The target was a type II toxin-antitoxin system HicA family toxin from Pseudomonadota.

Target sequence: MKYCTAKEIDCLVKQLIRQGWSFQKGRKHGRLSAPTGQPTLTVPCSPSDRRAFLNFRRDVRHSFRQAPS

Starting antibody Fv, numbered sequentially along each chain: VH: QVQLVQSGAEVKKPGSSVKVSCKASGGSFSNYASHWVRQAPGQGLEYLGYIIPRNGDTNYNEKFKGRVTITADKSTSTAYMELSSLRSEDTAVYYCARPSDILSPGSLYYWGQGTMVTVSS VL: DVVMTQSPLSLPVTLGQPASISCRSSQSGDPELLLERFYWFQQRPGQSPRRLIYKGSNRDSGVPDRFSGSGSGTDFTLKISRVEAEDVGVYYCMQDFDDSLTFGQGTKLEIK

Predicted complex (target, then binder):
Amino acid sequence: MKYCTAKEIDCLVKQLIRQGWSFQKGRKHGRLSAPTGQPTLTVPCSPSDRRAFLNFRRDVRHSFRQAPS
Amino acid sequence: QVQLVQSGAEVKKPGSSVKVSCKASGGSFSNYASHWVRQAPGQGLEYLGYIIPRNGDTNYNEKFKGRVTITADKSTSTAYMELSSLRSEDTAVYYCARPSDILSPGSLYYWGQGTMVTVSS
Amino acid sequence: DVVMTQSPLSLPVTLGQPASISCRSSQSGDPELLLERFYWFQQRPGQSPRRLIYKGSNRDSGVPDRFSGSGSGTDFTLKISRVEAEDVGVYYCMQDFDDSLTFGQGTKLEIK
């Protein structure tokens, strides 16, 4: 299943889903939720510029710092 | 805490099929991909594919596409790998594996004990 | 398709001496993403594989600190600062990218 038209974002999303995150599709964005429901991430479906990957990668890294463990 | 327990060793004839099971305990089954990896005697690890039990999504290594089928039964927390049209080259130990429960650490942390499948005439 | 190339394939080492295993990925892409999807596994004789290193450099719980991983671009290294008898086995690199999980050929570490 394809979650984003940008390949590098799609690959990150697929990795998270395999690791227990769930995906909920929206109109222009999807939402990833950690296995416990939080944290969550916004996934652009059809991003128009290369900064989207860098922003998403940053968001993924920040989400790991906010998770209880 | 998470344990993956696989079905016992099998001896099969060429042209037949084998179905190996992997029962998970001690953690969530539905959310985490169940991966399958094999190892022929004296050889390296070879990836077969995965299933996500929550939605049934699968992905297979192209080398095995058409011969491998991976399924899951959420009610028993068990994943299955079926390989058809067996050849002597399919003789291997078959492993199941899954990611860690810990947020962020990535793939293939928990491993089953392996299932020896021997294909001989 | 992705190819993971390990060297050496056979590594005899004297107890207490360092060991180094290299792995090169044919996968192109963002260097930080490639590193974040890079793993090392140990397989002791007769056992299932055991994950040692995730995200290129992070040791899993229970892995001794004599093991270290590093990487730059497509080149990755596992180092053992002082080899012990329990380190005998085969070491595999692996990269998890674009639904493709690819292992290296393995490096057999032996005590000489």

All structures and binding effects described here were computed, and none was tested by experiment.

The first mutant combined heavy I52V with light F97Y, and predicted binding was about the same as for the starting design. The smaller heavy V52 only grazed target I17, against which isoleucine had packed, while light Y97 kept the contact with target C11. The starting design remained the reference.

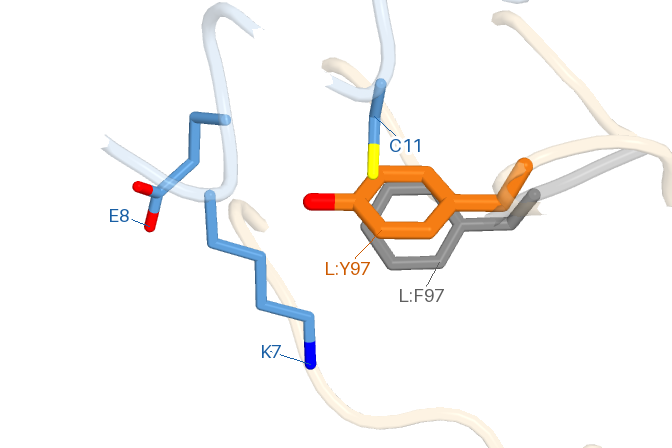
Light F97Y near target K7, E8 and C11, with the old side chain in gray, the new one in orange and target residues in blue. In every panel, a dashed line is a polar contact in that particular model; the description keeps to bonds found in a majority of the models.

Pairing heavy P99L with light F97Y was predicted to improve binding. Heavy L99 lay against target Q19 as proline had, and light Y97 added a backbone hydrogen bond to target Q15. That bond may have contributed, although neither replacement was tested alone. Both were carried into the new reference.

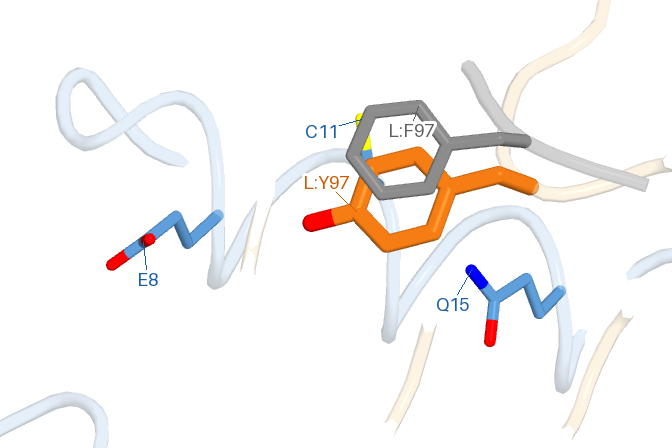
Light F97Y beside target E8, C11 and Q15.

With light G29L and D60S, predicted binding was weaker. Light position 29 lost its marginal contact with target E8, and light position 60 had no stable contact before or after. The cost may have been indirect, since light E36 lost its salt bridge to target R61.

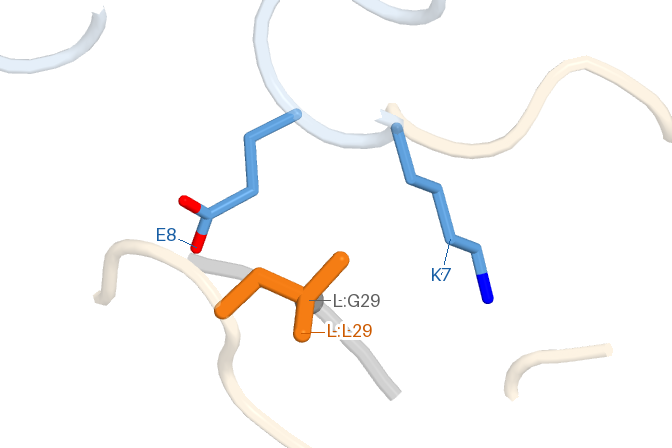
Light G29L with target K7 and E8.

Light D30L with D96Q was expected to hurt binding greatly. Light D30 had formed salt bridges with target R50 and R57, and light D96 a backbone hydrogen bond with target R18. The mutant could not be placed reliably, but removing two carboxylates near arginines plausibly weakened the electrostatic attraction.

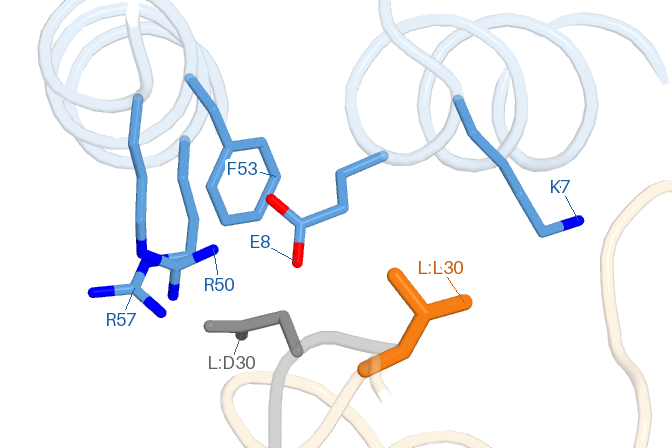
Light D30L overlaid on the reference pose, near target R50, F53 and R57.

Heavy Y50Q and light D99R together were predicted to diminish binding sharply. Both original residues had engaged target R18, the tyrosine by packing and the aspartate through a salt bridge. No dependable pose emerged, though losing the ring and setting one arginine against another probably made a poor site for target R18.

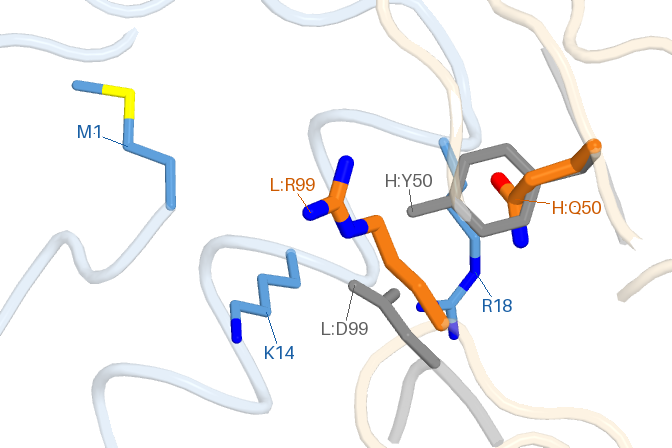
Light D99R and heavy Y50Q overlaid on the reference pose, with target K14 and R18.

The mutant carrying heavy I52Y and light D30W had far weaker predicted binding. Its binding geometry was uncertain. Heavy I52 had rested against target R18, and light D30 had paired with target R50 and R57, so the bulky aromatics may have crowded both sites while also removing a useful charge.

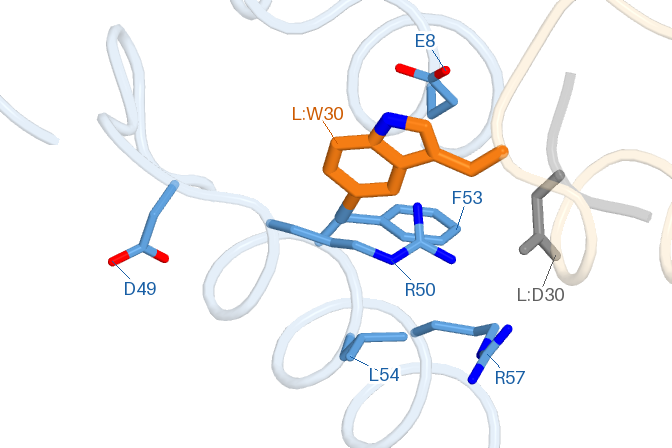
Light D30W among target E8, R50, F53 and R57.

Heavy G106H plus light D96E was predicted to impair binding severely. Heavy G106 had just reached target Q19, and light D96 had hydrogen-bonded to target R18. Glutamate preserved the charge, so added size at either position was a possible cause, but the modeled complex was too uncertain to confirm it.

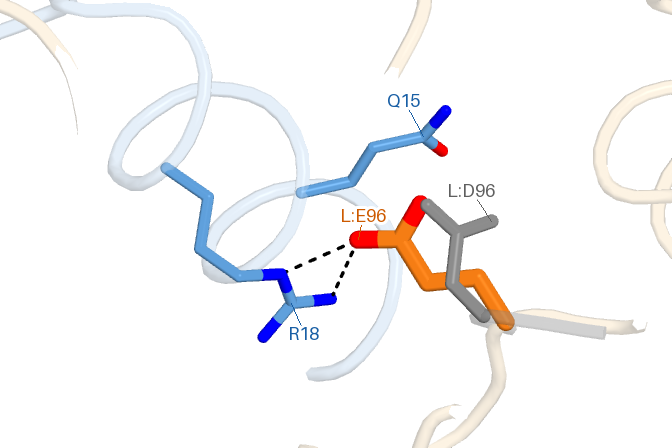
Light D96E beside target Q15 and R18.

Heavy S104E with light R37L was expected to help. Light R37 had packed against target Q15 while holding its positive charge near target R18. Leucine kept that packing, reached target C11 and presumably relieved the repulsion. Heavy E104 brushed target Q19 and F64, where serine had made no lasting contact. The two contributions could not be separated, and both replacements entered the reference.

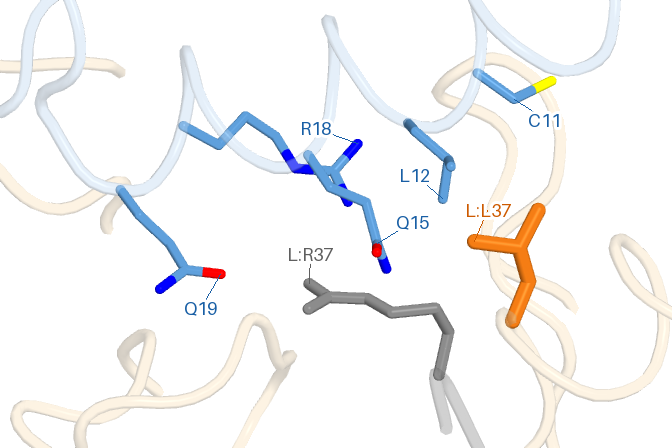
Light R37L with target C11, Q15 and R18.

Predicted binding was weaker after light G29L and E36D. Light L29 gained packing against target K7 and E8, but the shorter light D36 formed a salt bridge with target R57 in place of R61. Both mutants containing light G29L had thus lost the bridge to target R61, which suggested that it mattered, without ruling out harm from the leucine itself.

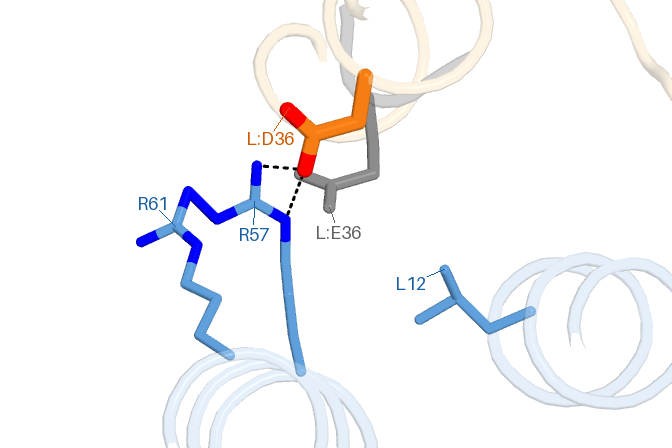
Light E36D near target L12, R57 and R61.

Heavy A33G together with heavy L99P, a return to the original proline, was predicted to boost binding. The backbone hydrogen bond of heavy position 33 shifted from target R18 to Q19, and heavy P99 maintained the packing against target Q19. Heavy H35 now lay against target R18 and hydrogen-bonded to its backbone. The smaller residues may have let this target segment settle more snugly, and the mutant became the reference.

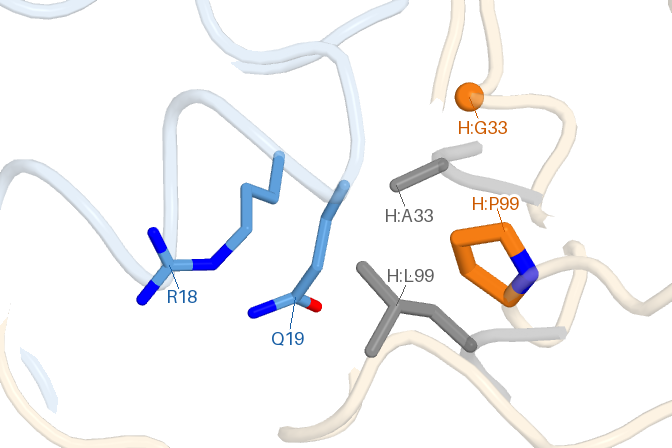
Heavy A33G and L99P with target R18 and Q19.

Light D96S and D99S were predicted to impair binding greatly. The aspartates had formed salt bridges with target R18 and K14, respectively. Light S96 offered a hydrogen bond to target Q15, and light S99 made only glancing contacts. Small neutral side chains apparently could not substitute for the charge pairs.

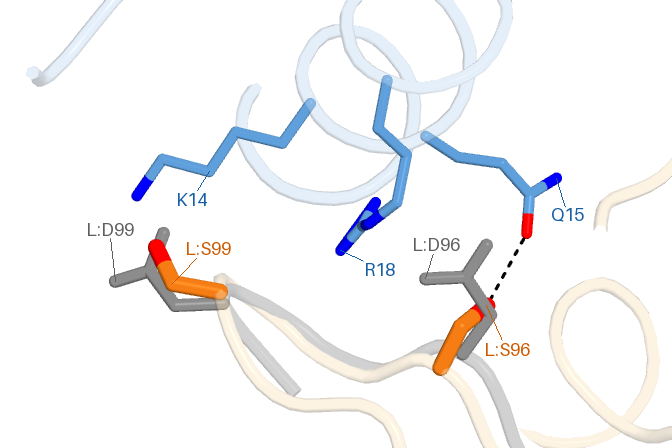
Light D96S and D99S facing target K14, Q15 and R18.

For heavy N31W with H35W, predicted binding was much weaker. The tryptophans still met target P35 and R18, respectively, but heavy position 35 lost its hydrogen bond to the target backbone. The bond from heavy G33 also slipped from target Q19 back to R18, suggesting that the extra bulk disturbed the close fit.

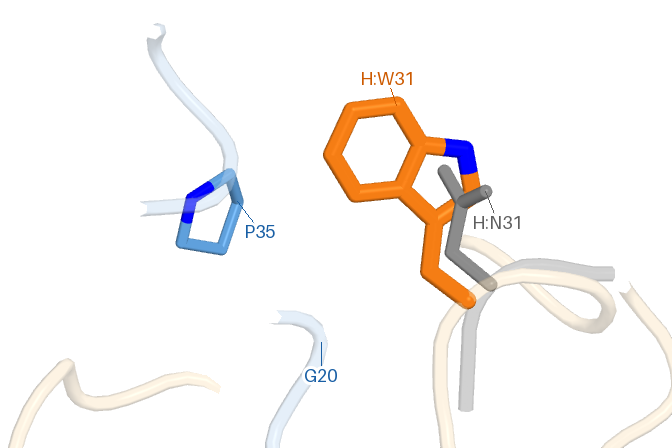
Heavy N31W near target G20 and P35, with the old binder overlaid on the new pose.

Heavy E104S with P105F left predicted binding essentially unchanged. Heavy F105 reached target L12 and V60 as well as F64, which proline had already touched, and heavy S104 made a backbone hydrogen bond to target Q19. Losses elsewhere, including the bond from light Y39 to target Q15, may have offset these gains. The reference was retained.

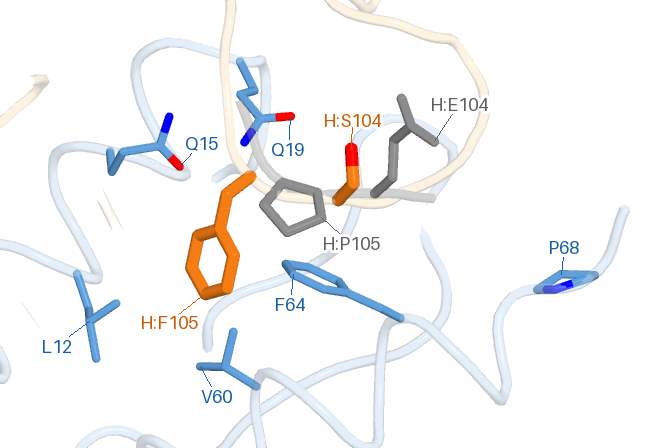
Heavy P105F and E104S with target L12, Q19, V60 and F64.

Light Y39R and Y97V were expected to hurt. Light R39 lost the tyrosine's hydrogen bond to target Q15, while light V97 gave up packing against target K7 and C11 and merely skimmed R18. Either loss could have been responsible, as could the new positive charge near a basic surface.

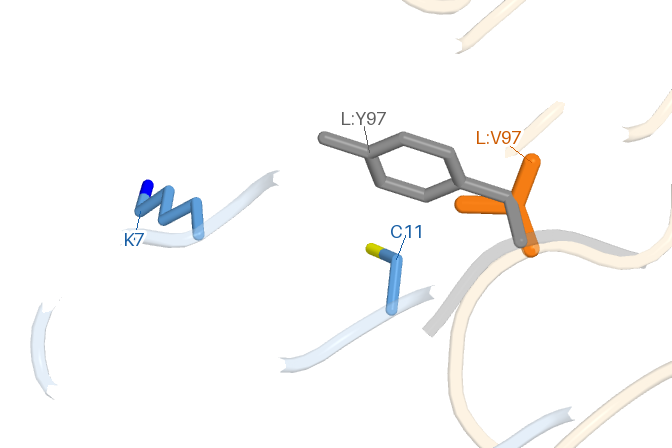
Light Y97V beside target K7 and C11.

Combining heavy Y32R with light Y39K was predicted to diminish binding substantially. Heavy R32 scarcely reached target P35, where the ring had rested, and light K39 lost the bond to target Q15 without finding another partner. Flexible, positively charged side chains seemed poor substitutes for this pair of tyrosines.

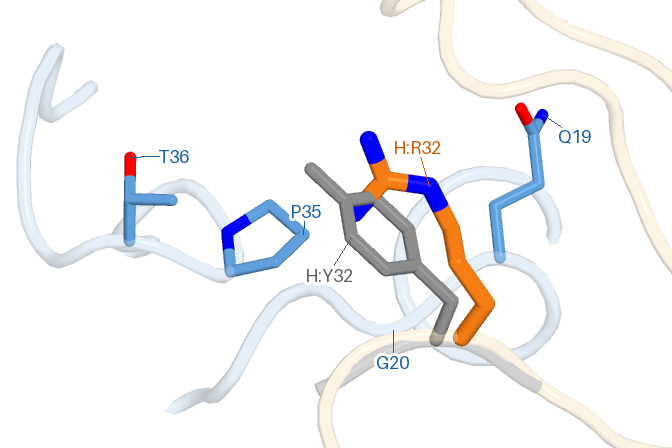
Heavy Y32R near target Q19, G20 and P35.

With heavy Y50F and light D99E, predicted binding was far weaker. Heavy F50 still packed against target R18, and light E99 kept the salt bridge to target K14, although it no longer packed there. Light D98 also lost its packing against target K7. These modest changes did not explain so large an effect.

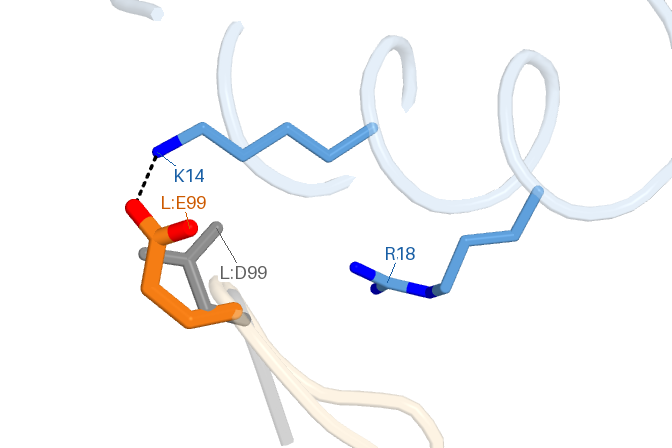
Light D99E with target K14 and R18.

Light E36T plus Y97A was expected to hurt badly. Light E36 had packed against target L12 and R57 and paired with R61, while light Y97 had covered target K7 and C11. The replacements made backbone hydrogen bonds to target Q15 and R18, respectively, which apparently fell short of repaying the lost charge and surface contact.

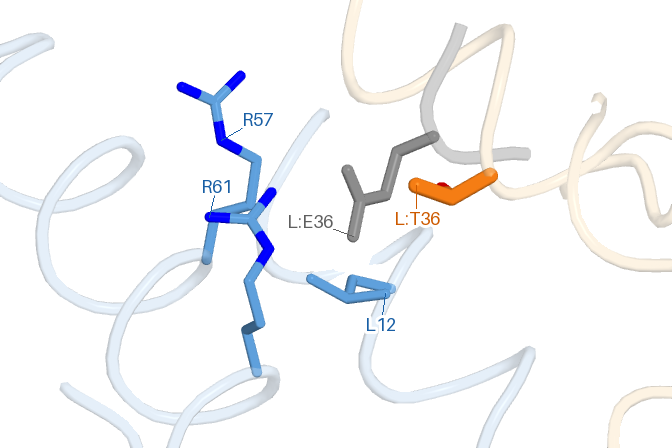
Light E36T near target L12, R57 and R61.

The best design overall carried heavy A33G and S104E with light R37L and F97Y, heavy position 99 having returned to proline. Its predicted binding was far stronger than that of the starting design, and its interface was modeled with confidence.

Final design: VH: QVQLVQSGAEVKKPGSSVKVSCKASGGSFSNYGSHWVRQAPGQGLEYLGYIIPRNGDTNYNEKFKGRVTITADKSTSTAYMELSSLRSEDTAVYYCARPSDILEPGSLYYWGQGTMVTVSS VL: DVVMTQSPLSLPVTLGQPASISCRSSQSGDPELLLELFYWFQQRPGQSPRRLIYKGSNRDSGVPDRFSGSGSGTDFTLKISRVEAEDVGVYYCMQDYDDSLTFGQGTKLEIK

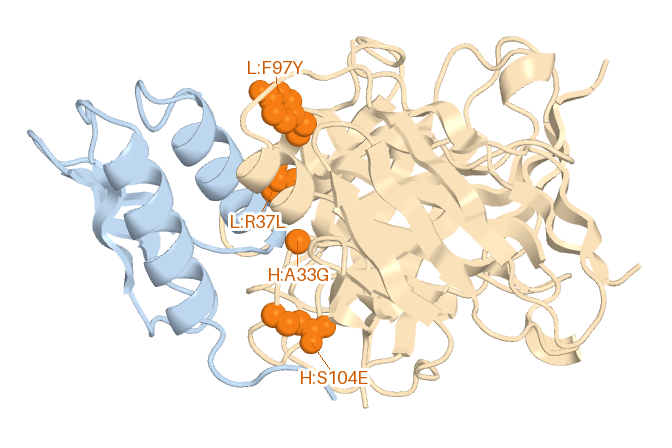
The final complex, with the target in pale blue, the binder in pale orange and side chains that differ from the start as orange spheres.

The predictions favored a binder that met this target's basic helices with acidic side chains. Light D30, E32 and E36 paired with target R50, R57 and R61, while light D96, D98 and D99 served target R18, K7 and K14. Length appeared to matter alongside charge, since every mutant exchanging aspartate and glutamate fared worse, although each carried a second replacement.

Around target C11 and Q15, the models favored uncharged packing from light L33, L37 and an aromatic ring at light 97, with a hydrogen bond from light Y39. Target R18 was enclosed by heavy H35, Y50 and I52, and the small heavy G33 and G106 made backbone hydrogen bonds to target Q19. Heavy Y32 and P105 covered target P35 and F64, though a mutant with more hydrophobic contact near the latter brought no predicted gain.

Because replacements came in pairs, the cautions applied more firmly to patterns than to single residues. The predictions argued against stripping the light chain's interface carboxylates, placing positive charges near target K14, Q15 and R18, shrinking light Y97, or adding bulk where the heavy chain fitted closely against target R18 to G20.